# Mutations in an antibody Fv against bile acid 7-alpha dehydratase

The surface this antibody Fv covers on bile acid 7-alpha dehydratase from Actinomycetes comprises a helix, neighboring strands and several loops. It mixes small and charged side chains with aliphatic and aromatic ones. All structures and effects on binding described here come from computation, not experiment.

Target sequence: MDLEAVESIRSLKYRYLRSLDLKQWDEFADTFTPDATGDYGSPSGGMPLRFTGRDAIVDYMRSALSANIITVHVATHPEIEVDGETATGSWCLEDTVIVPEYRVLIRGAAYYRDRYRRDDGRWRIAHTGYERIFEATMSLDALPGFTLTANRWAPAESA

Starting Fv: VH: QVQLVESGGGVVQPGRSLRLSCAASGFTVSDYYMHWVRQAPGKGLEWVAVIMSRVDTTYSVDSVKGRFTISRDNSKNTLFLQMNSLRAEDTAVYYCAKKSSKTSARKPLDVWGQGTTVTVSS VL: QSVLTQPPSVSAAPGQKVTISCSGSSSSVLFFGPSWYQQLPGTAPKLLIYDTSKRPSGIPDRFSGSKSGTSTTLGITGLQTGDEADYYCGTSPYRSPSIVFGGGTKLTVL

HC and LC mark residues of the antibody's heavy and light chains, and residues without a prefix belong to the target. Numbering is sequential along each chain. Every trial modifies the template, the best design so far, which is initially the starting Fv.

## Trial 1: Histidine in place of HC Ser104

HC Ser104, in CDR-H3, only grazes the target's Ser63 and Ser66. With histidine, computed binding is essentially unchanged, and the template stays. The ring rests on Ala67, while LC Arg95 loses its salt bridge to Asp95. This peripheral position seems to contribute little.

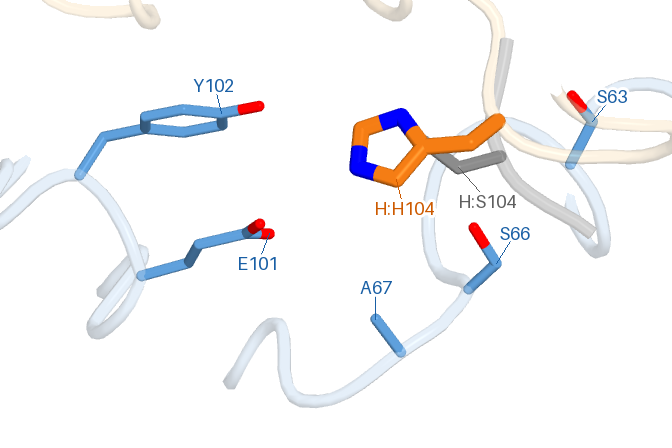
Histidine (orange) in place of HC Ser104 (gray), with target Ser63, Ser66 and Ala67 in blue. In every panel, a dashed line is a polar contact in that particular model; the text follows the consensus of the predictions, so the two can differ.

## Trial 2: Arginine in place of HC Val55, histidine in place of LC Ser28

HC Val55 in CDR-H2 touches Asp59 on the target helix, and LC Ser28 in CDR-L1 touches Thr137. Predicted affinity holds level, so neither mutation is kept. Arginine forms a salt bridge with Asp59 but approaches Arg62, so attraction and repulsion may cancel. Histidine merely brushes Ser44.

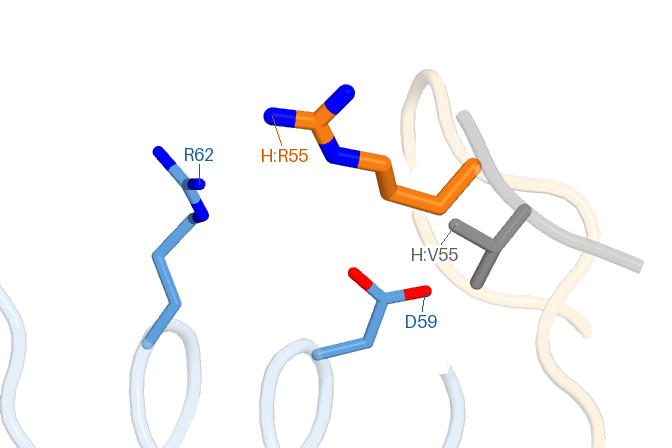
Arginine in place of HC Val55, with target Asp59 and Arg62.

## Trial 3: Phenylalanine in place of LC Arg95, proline in place of LC Ser96

LC Arg95 in CDR-L3 lies against Leu49, forms salt bridges with Asp95 and Glu135, and hydrogen-bonds through its backbone to Tyr60. LC Ser96 skims Gly46, Met47 and Leu49. The variant is predicted to bind far more weakly and is dropped. No reliable pose emerges. A rigid ring may fit poorly, or proline may distort the loop.

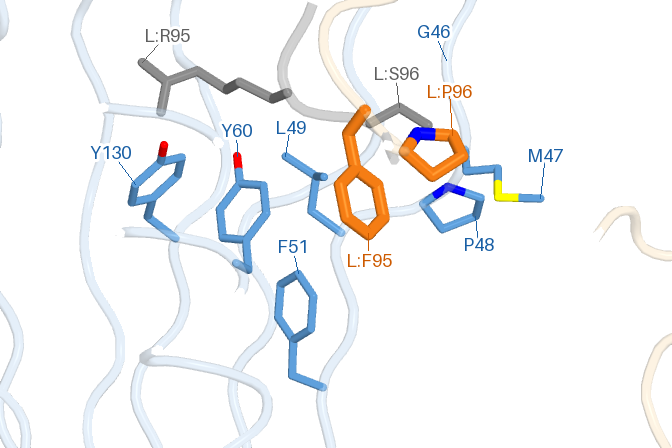
Phenylalanine and proline in place of LC Arg95 and LC Ser96, with target Met47, Leu49 and Tyr60.

## Trial 4: Lysine in place of HC Arg106, threonine in place of LC Arg95

HC Arg106 in CDR-H3 hydrogen-bonds to the Ala64 backbone, while LC Arg95 reaches Leu49, Asp95 and Glu135. Computed binding goes down, and the template stands. The pose is too uncertain to interpret, although either shorter side chain might fail to reach its partners.

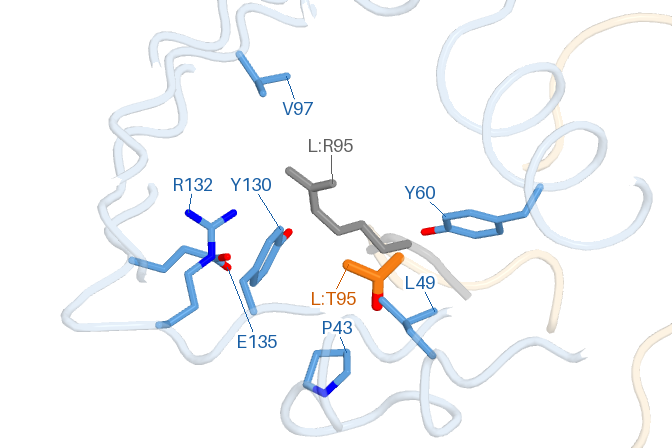
Threonine in place of LC Arg95, with target Leu49, Tyr60 and Glu135.

## Trial 5: Methionine in place of LC Phe32, lysine in place of LC Arg95

LC Phe32 in CDR-L1 rests on Val99 and Tyr102, and LC Arg95 pairs with Asp95 and Glu135. Predicted affinity hardly moves, and neither mutation is retained. Methionine preserves the ring's contacts. Lysine loses the salt bridges but keeps the Leu49 and Tyr60 contacts and hydrogen-bonds to Tyr130, suggesting that another long, flexible side chain can serve.

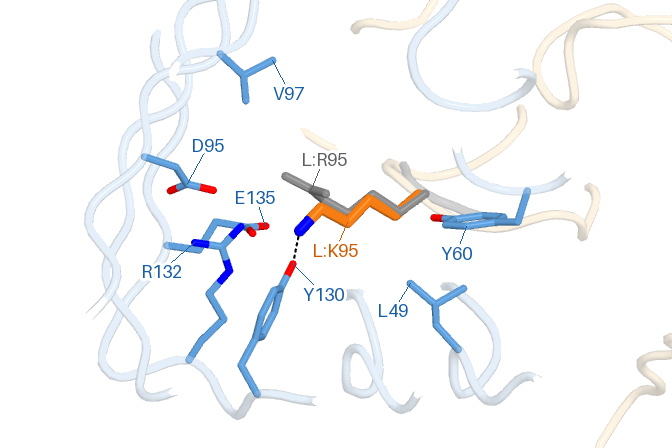
Lysine in place of LC Arg95, with target Leu49, Tyr60 and Tyr130.

## Trial 6: Alanine in place of LC Phe31

The ring of LC Phe31 covers Val104, Thr137 and Met138. Removing it leaves computed binding about the same, and the template is unchanged. Alanine touches only Val104, and the salt bridge from LC Arg95 to Asp95 disappears. The ring's broader packing appears dispensable.

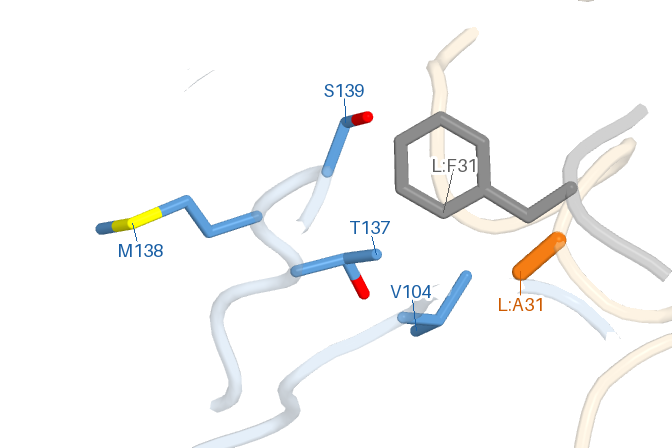
Alanine in place of LC Phe31, with target Val104, Thr137 and Met138.

## Trial 7: Lysine in place of HC Arg54

HC Arg54 in CDR-H2 forms a salt bridge with Asp59, close to the positive Arg62. The lysine variant is predicted to bind about as tightly and is set aside. Lysine makes no lasting contact, perhaps giving up an attraction and a repulsion together.

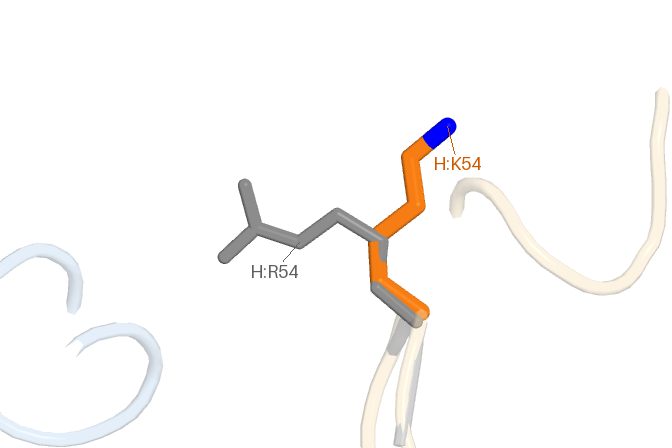
Lysine in place of HC Arg54, with the old binder overlaid on the new pose and no target residue near enough to draw.

## Trial 8: Leucine in place of LC Pro93

LC Pro93 in CDR-L3 sits against Gly45 and Gly46. With leucine, predicted affinity increases, and this variant becomes the template. Leucine touches only Gly45, and LC Arg95 loses its salt bridge to Asp95, so the contacts do not explain the gain. Removing proline's backbone constraint may let the loop settle more favorably.

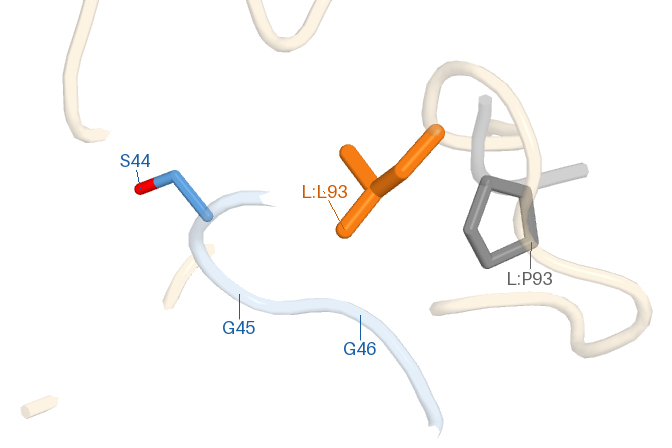
Leucine in place of LC Pro93, with target Ser44, Gly45 and Gly46.

## Trial 9: Proline in place of HC Tyr59, glutamate in place of LC Asp51

HC Tyr59 in CDR-H2 lies against Met47 and Phe51. LC Asp51 in CDR-L2 hydrogen-bonds to Tyr102, near the like-charged Glu101. This pair is predicted to bind more weakly and is discarded. Proline retains only Met47, while glutamate loses the hydrogen bond and remains near Glu101. LC Arg95 also loses its backbone bond to Tyr60. Lost aromatic packing is a plausible cause, though neither mutation is tested alone.

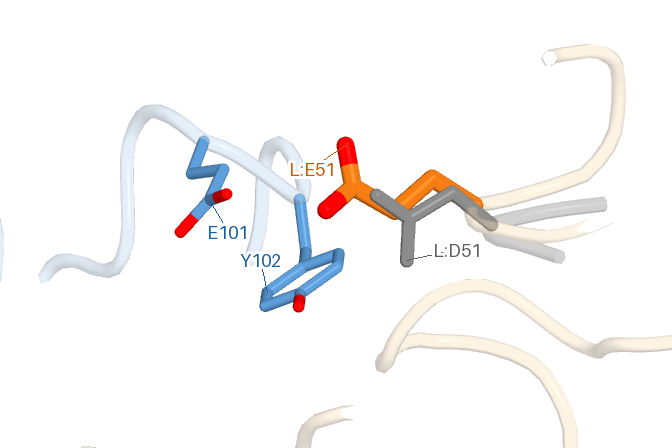
Glutamate in place of LC Asp51, with target Glu101 and Tyr102.

## Trial 10: Methionine in place of LC Phe31, valine in place of LC Asp51

In this template LC Phe31 contacts Val104, Thr137, Met138 and Ser139, and LC Asp51 bonds to Tyr102. Computed binding stays level, so neither mutation carries forward. Methionine meets Val104, Ile106 and Thr137, and valine touches Glu101 and Tyr102. LC Lys54 gains a salt bridge to Glu101, while Tyr102 loses its hydrogen bonds to LC position 51 and HC Lys107. Better charge matching may offset those losses.

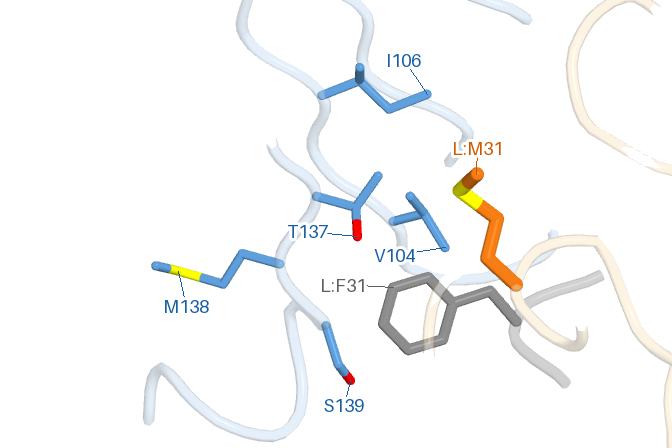
Methionine in place of LC Phe31, with target Val104, Ile106 and Thr137.

## Trial 11: Glutamate in place of LC Arg95

LC Arg95 now touches Leu49, bonds to Tyr60 and Tyr130, and lies near Arg132. Reversing its charge makes little difference to predicted affinity, and arginine stays. Glutamate loses the Tyr130 bond but contacts Pro43 and Leu49 and keeps the backbone bond to Tyr60. Reach and flexibility seem to matter more here than charge.

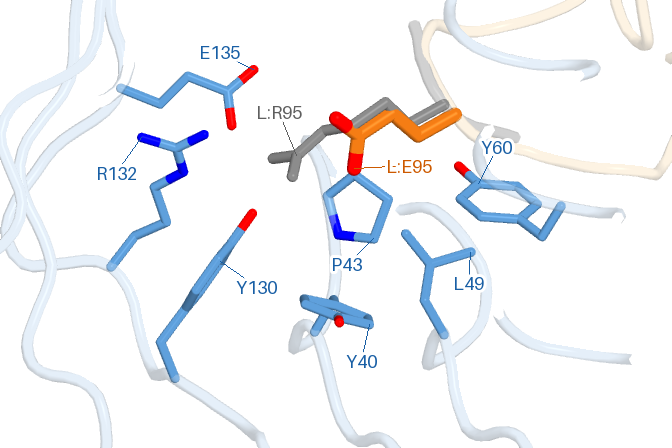
Glutamate in place of LC Arg95, with target Pro43, Leu49, Tyr60 and Arg132.

## Trial 12: Leucine in place of HC Lys107, glutamate in place of LC Arg95

HC Lys107 in CDR-H3 makes a salt bridge with Glu101 and a hydrogen bond with Tyr102, while LC Arg95 engages Leu49, Tyr60 and Tyr130. Computed binding goes down sharply, and the template holds. There is no dependable pose to inspect. Because glutamate alone is tolerated, the likely cause is leucine's inability to pair with Glu101, although the two mutations may interact.

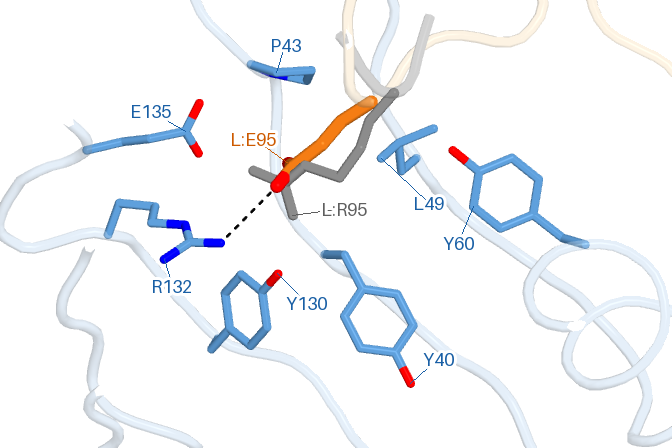
Glutamate in place of LC Arg95, with target Leu49, Tyr60 and Tyr130.

## Trial 13: Isoleucine in place of HC Ala105, tyrosine in place of HC Arg106

HC Ala105 scarcely reaches Ser63, and HC Arg106 bonds to the Ala64 backbone. The variant is predicted to bind more tightly, and both mutations join the template. Isoleucine covers Ser63 and Ala64 and forms a backbone-to-backbone hydrogen bond with Ser63. Tyrosine preserves the bond to Ala64 and also packs against it. These small helix residues probably leave room for bulky partners, but the credit belongs to the pair.

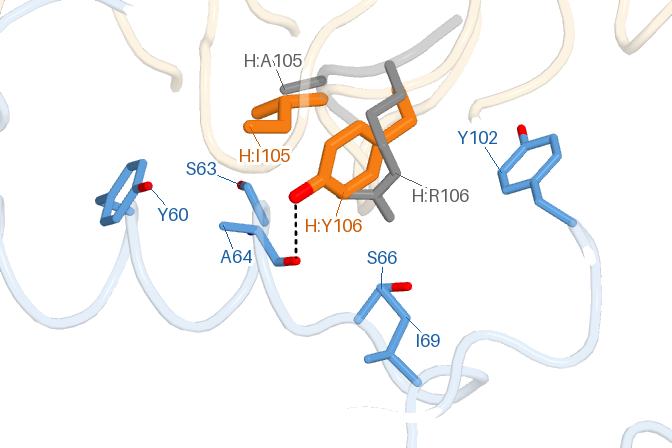
Isoleucine and tyrosine in place of HC Ala105 and HC Arg106, with target Ser63, Ala64 and Ile69.

## Trial 14: Leucine in place of LC Phe32

LC Phe32 still rests on Val99 and Tyr102. Computed binding goes up with leucine, which is kept. It contacts Tyr102 and Val104, while LC Tyr94 gains Val97 and LC Phe31 leaves Val104, Thr137 and Met138. Methionine, tried in an earlier pair, simply reproduced the old contacts, so leucine's compact, branched shape may be what permits this repacking.

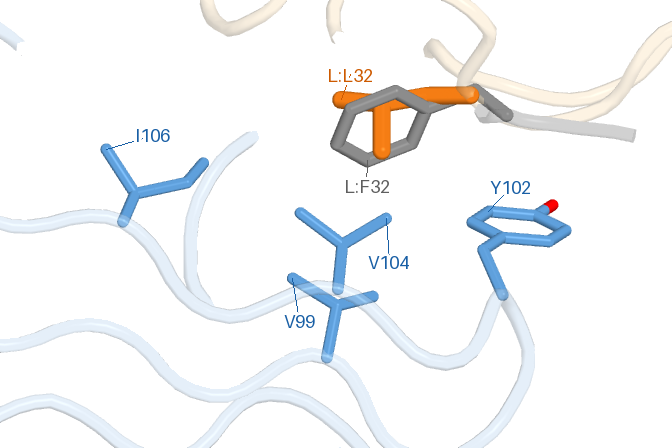
Leucine in place of LC Phe32, with target Val99, Tyr102 and Val104.

## What this target wants from a binder

The best design carries HC Ile105, HC Tyr106, LC Leu32 and LC Leu93, and is predicted to bind far more tightly than the starting Fv.

Final Fv: VH: QVQLVESGGGVVQPGRSLRLSCAASGFTVSDYYMHWVRQAPGKGLEWVAVIMSRVDTTYSVDSVKGRFTISRDNSKNTLFLQMNSLRAEDTAVYYCAKKSSKTSIYKPLDVWGQGTTVTVSS VL: QSVLTQPPSVSAAPGQKVTISCSGSSSSVLFLGPSWYQQLPGTAPKLLIYDTSKRPSGIPDRFSGSKSGTSTTLGITGLQTGDEADYYCGTSLYRSPSIVFGGGTKLTVL

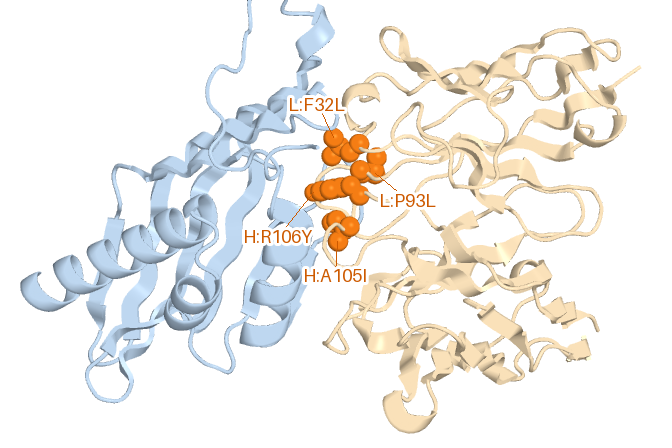
The final complex, with the target pale blue, the binder pale orange and the mutated side chains as orange spheres.

Along the target helix, the predictions favor bulky, uncharged side chains at HC 105 and 106 together, covering Ser63 and Ala64 while hydrogen-bonding to their backbone. They also favor keeping positive HC Lys107 opposite Glu101 and, less certainly, aromatic HC Tyr59 beside Met47.

In the light chain, they favor leucine at LC 32 against Tyr102 and Val104, and leucine over proline at LC 93. LC Tyr94 supplies packing against Val97 and Ile106, though it is never varied. LC 95 accepts long, flexible side chains of either charge, and LC 31, HC 54 and HC 104 tolerate the mutations tried.

The predictions argue against leucine at HC 107, proline at HC 59 or LC 96, and phenylalanine or threonine at LC 95, although each of these warnings rests on a paired mutation.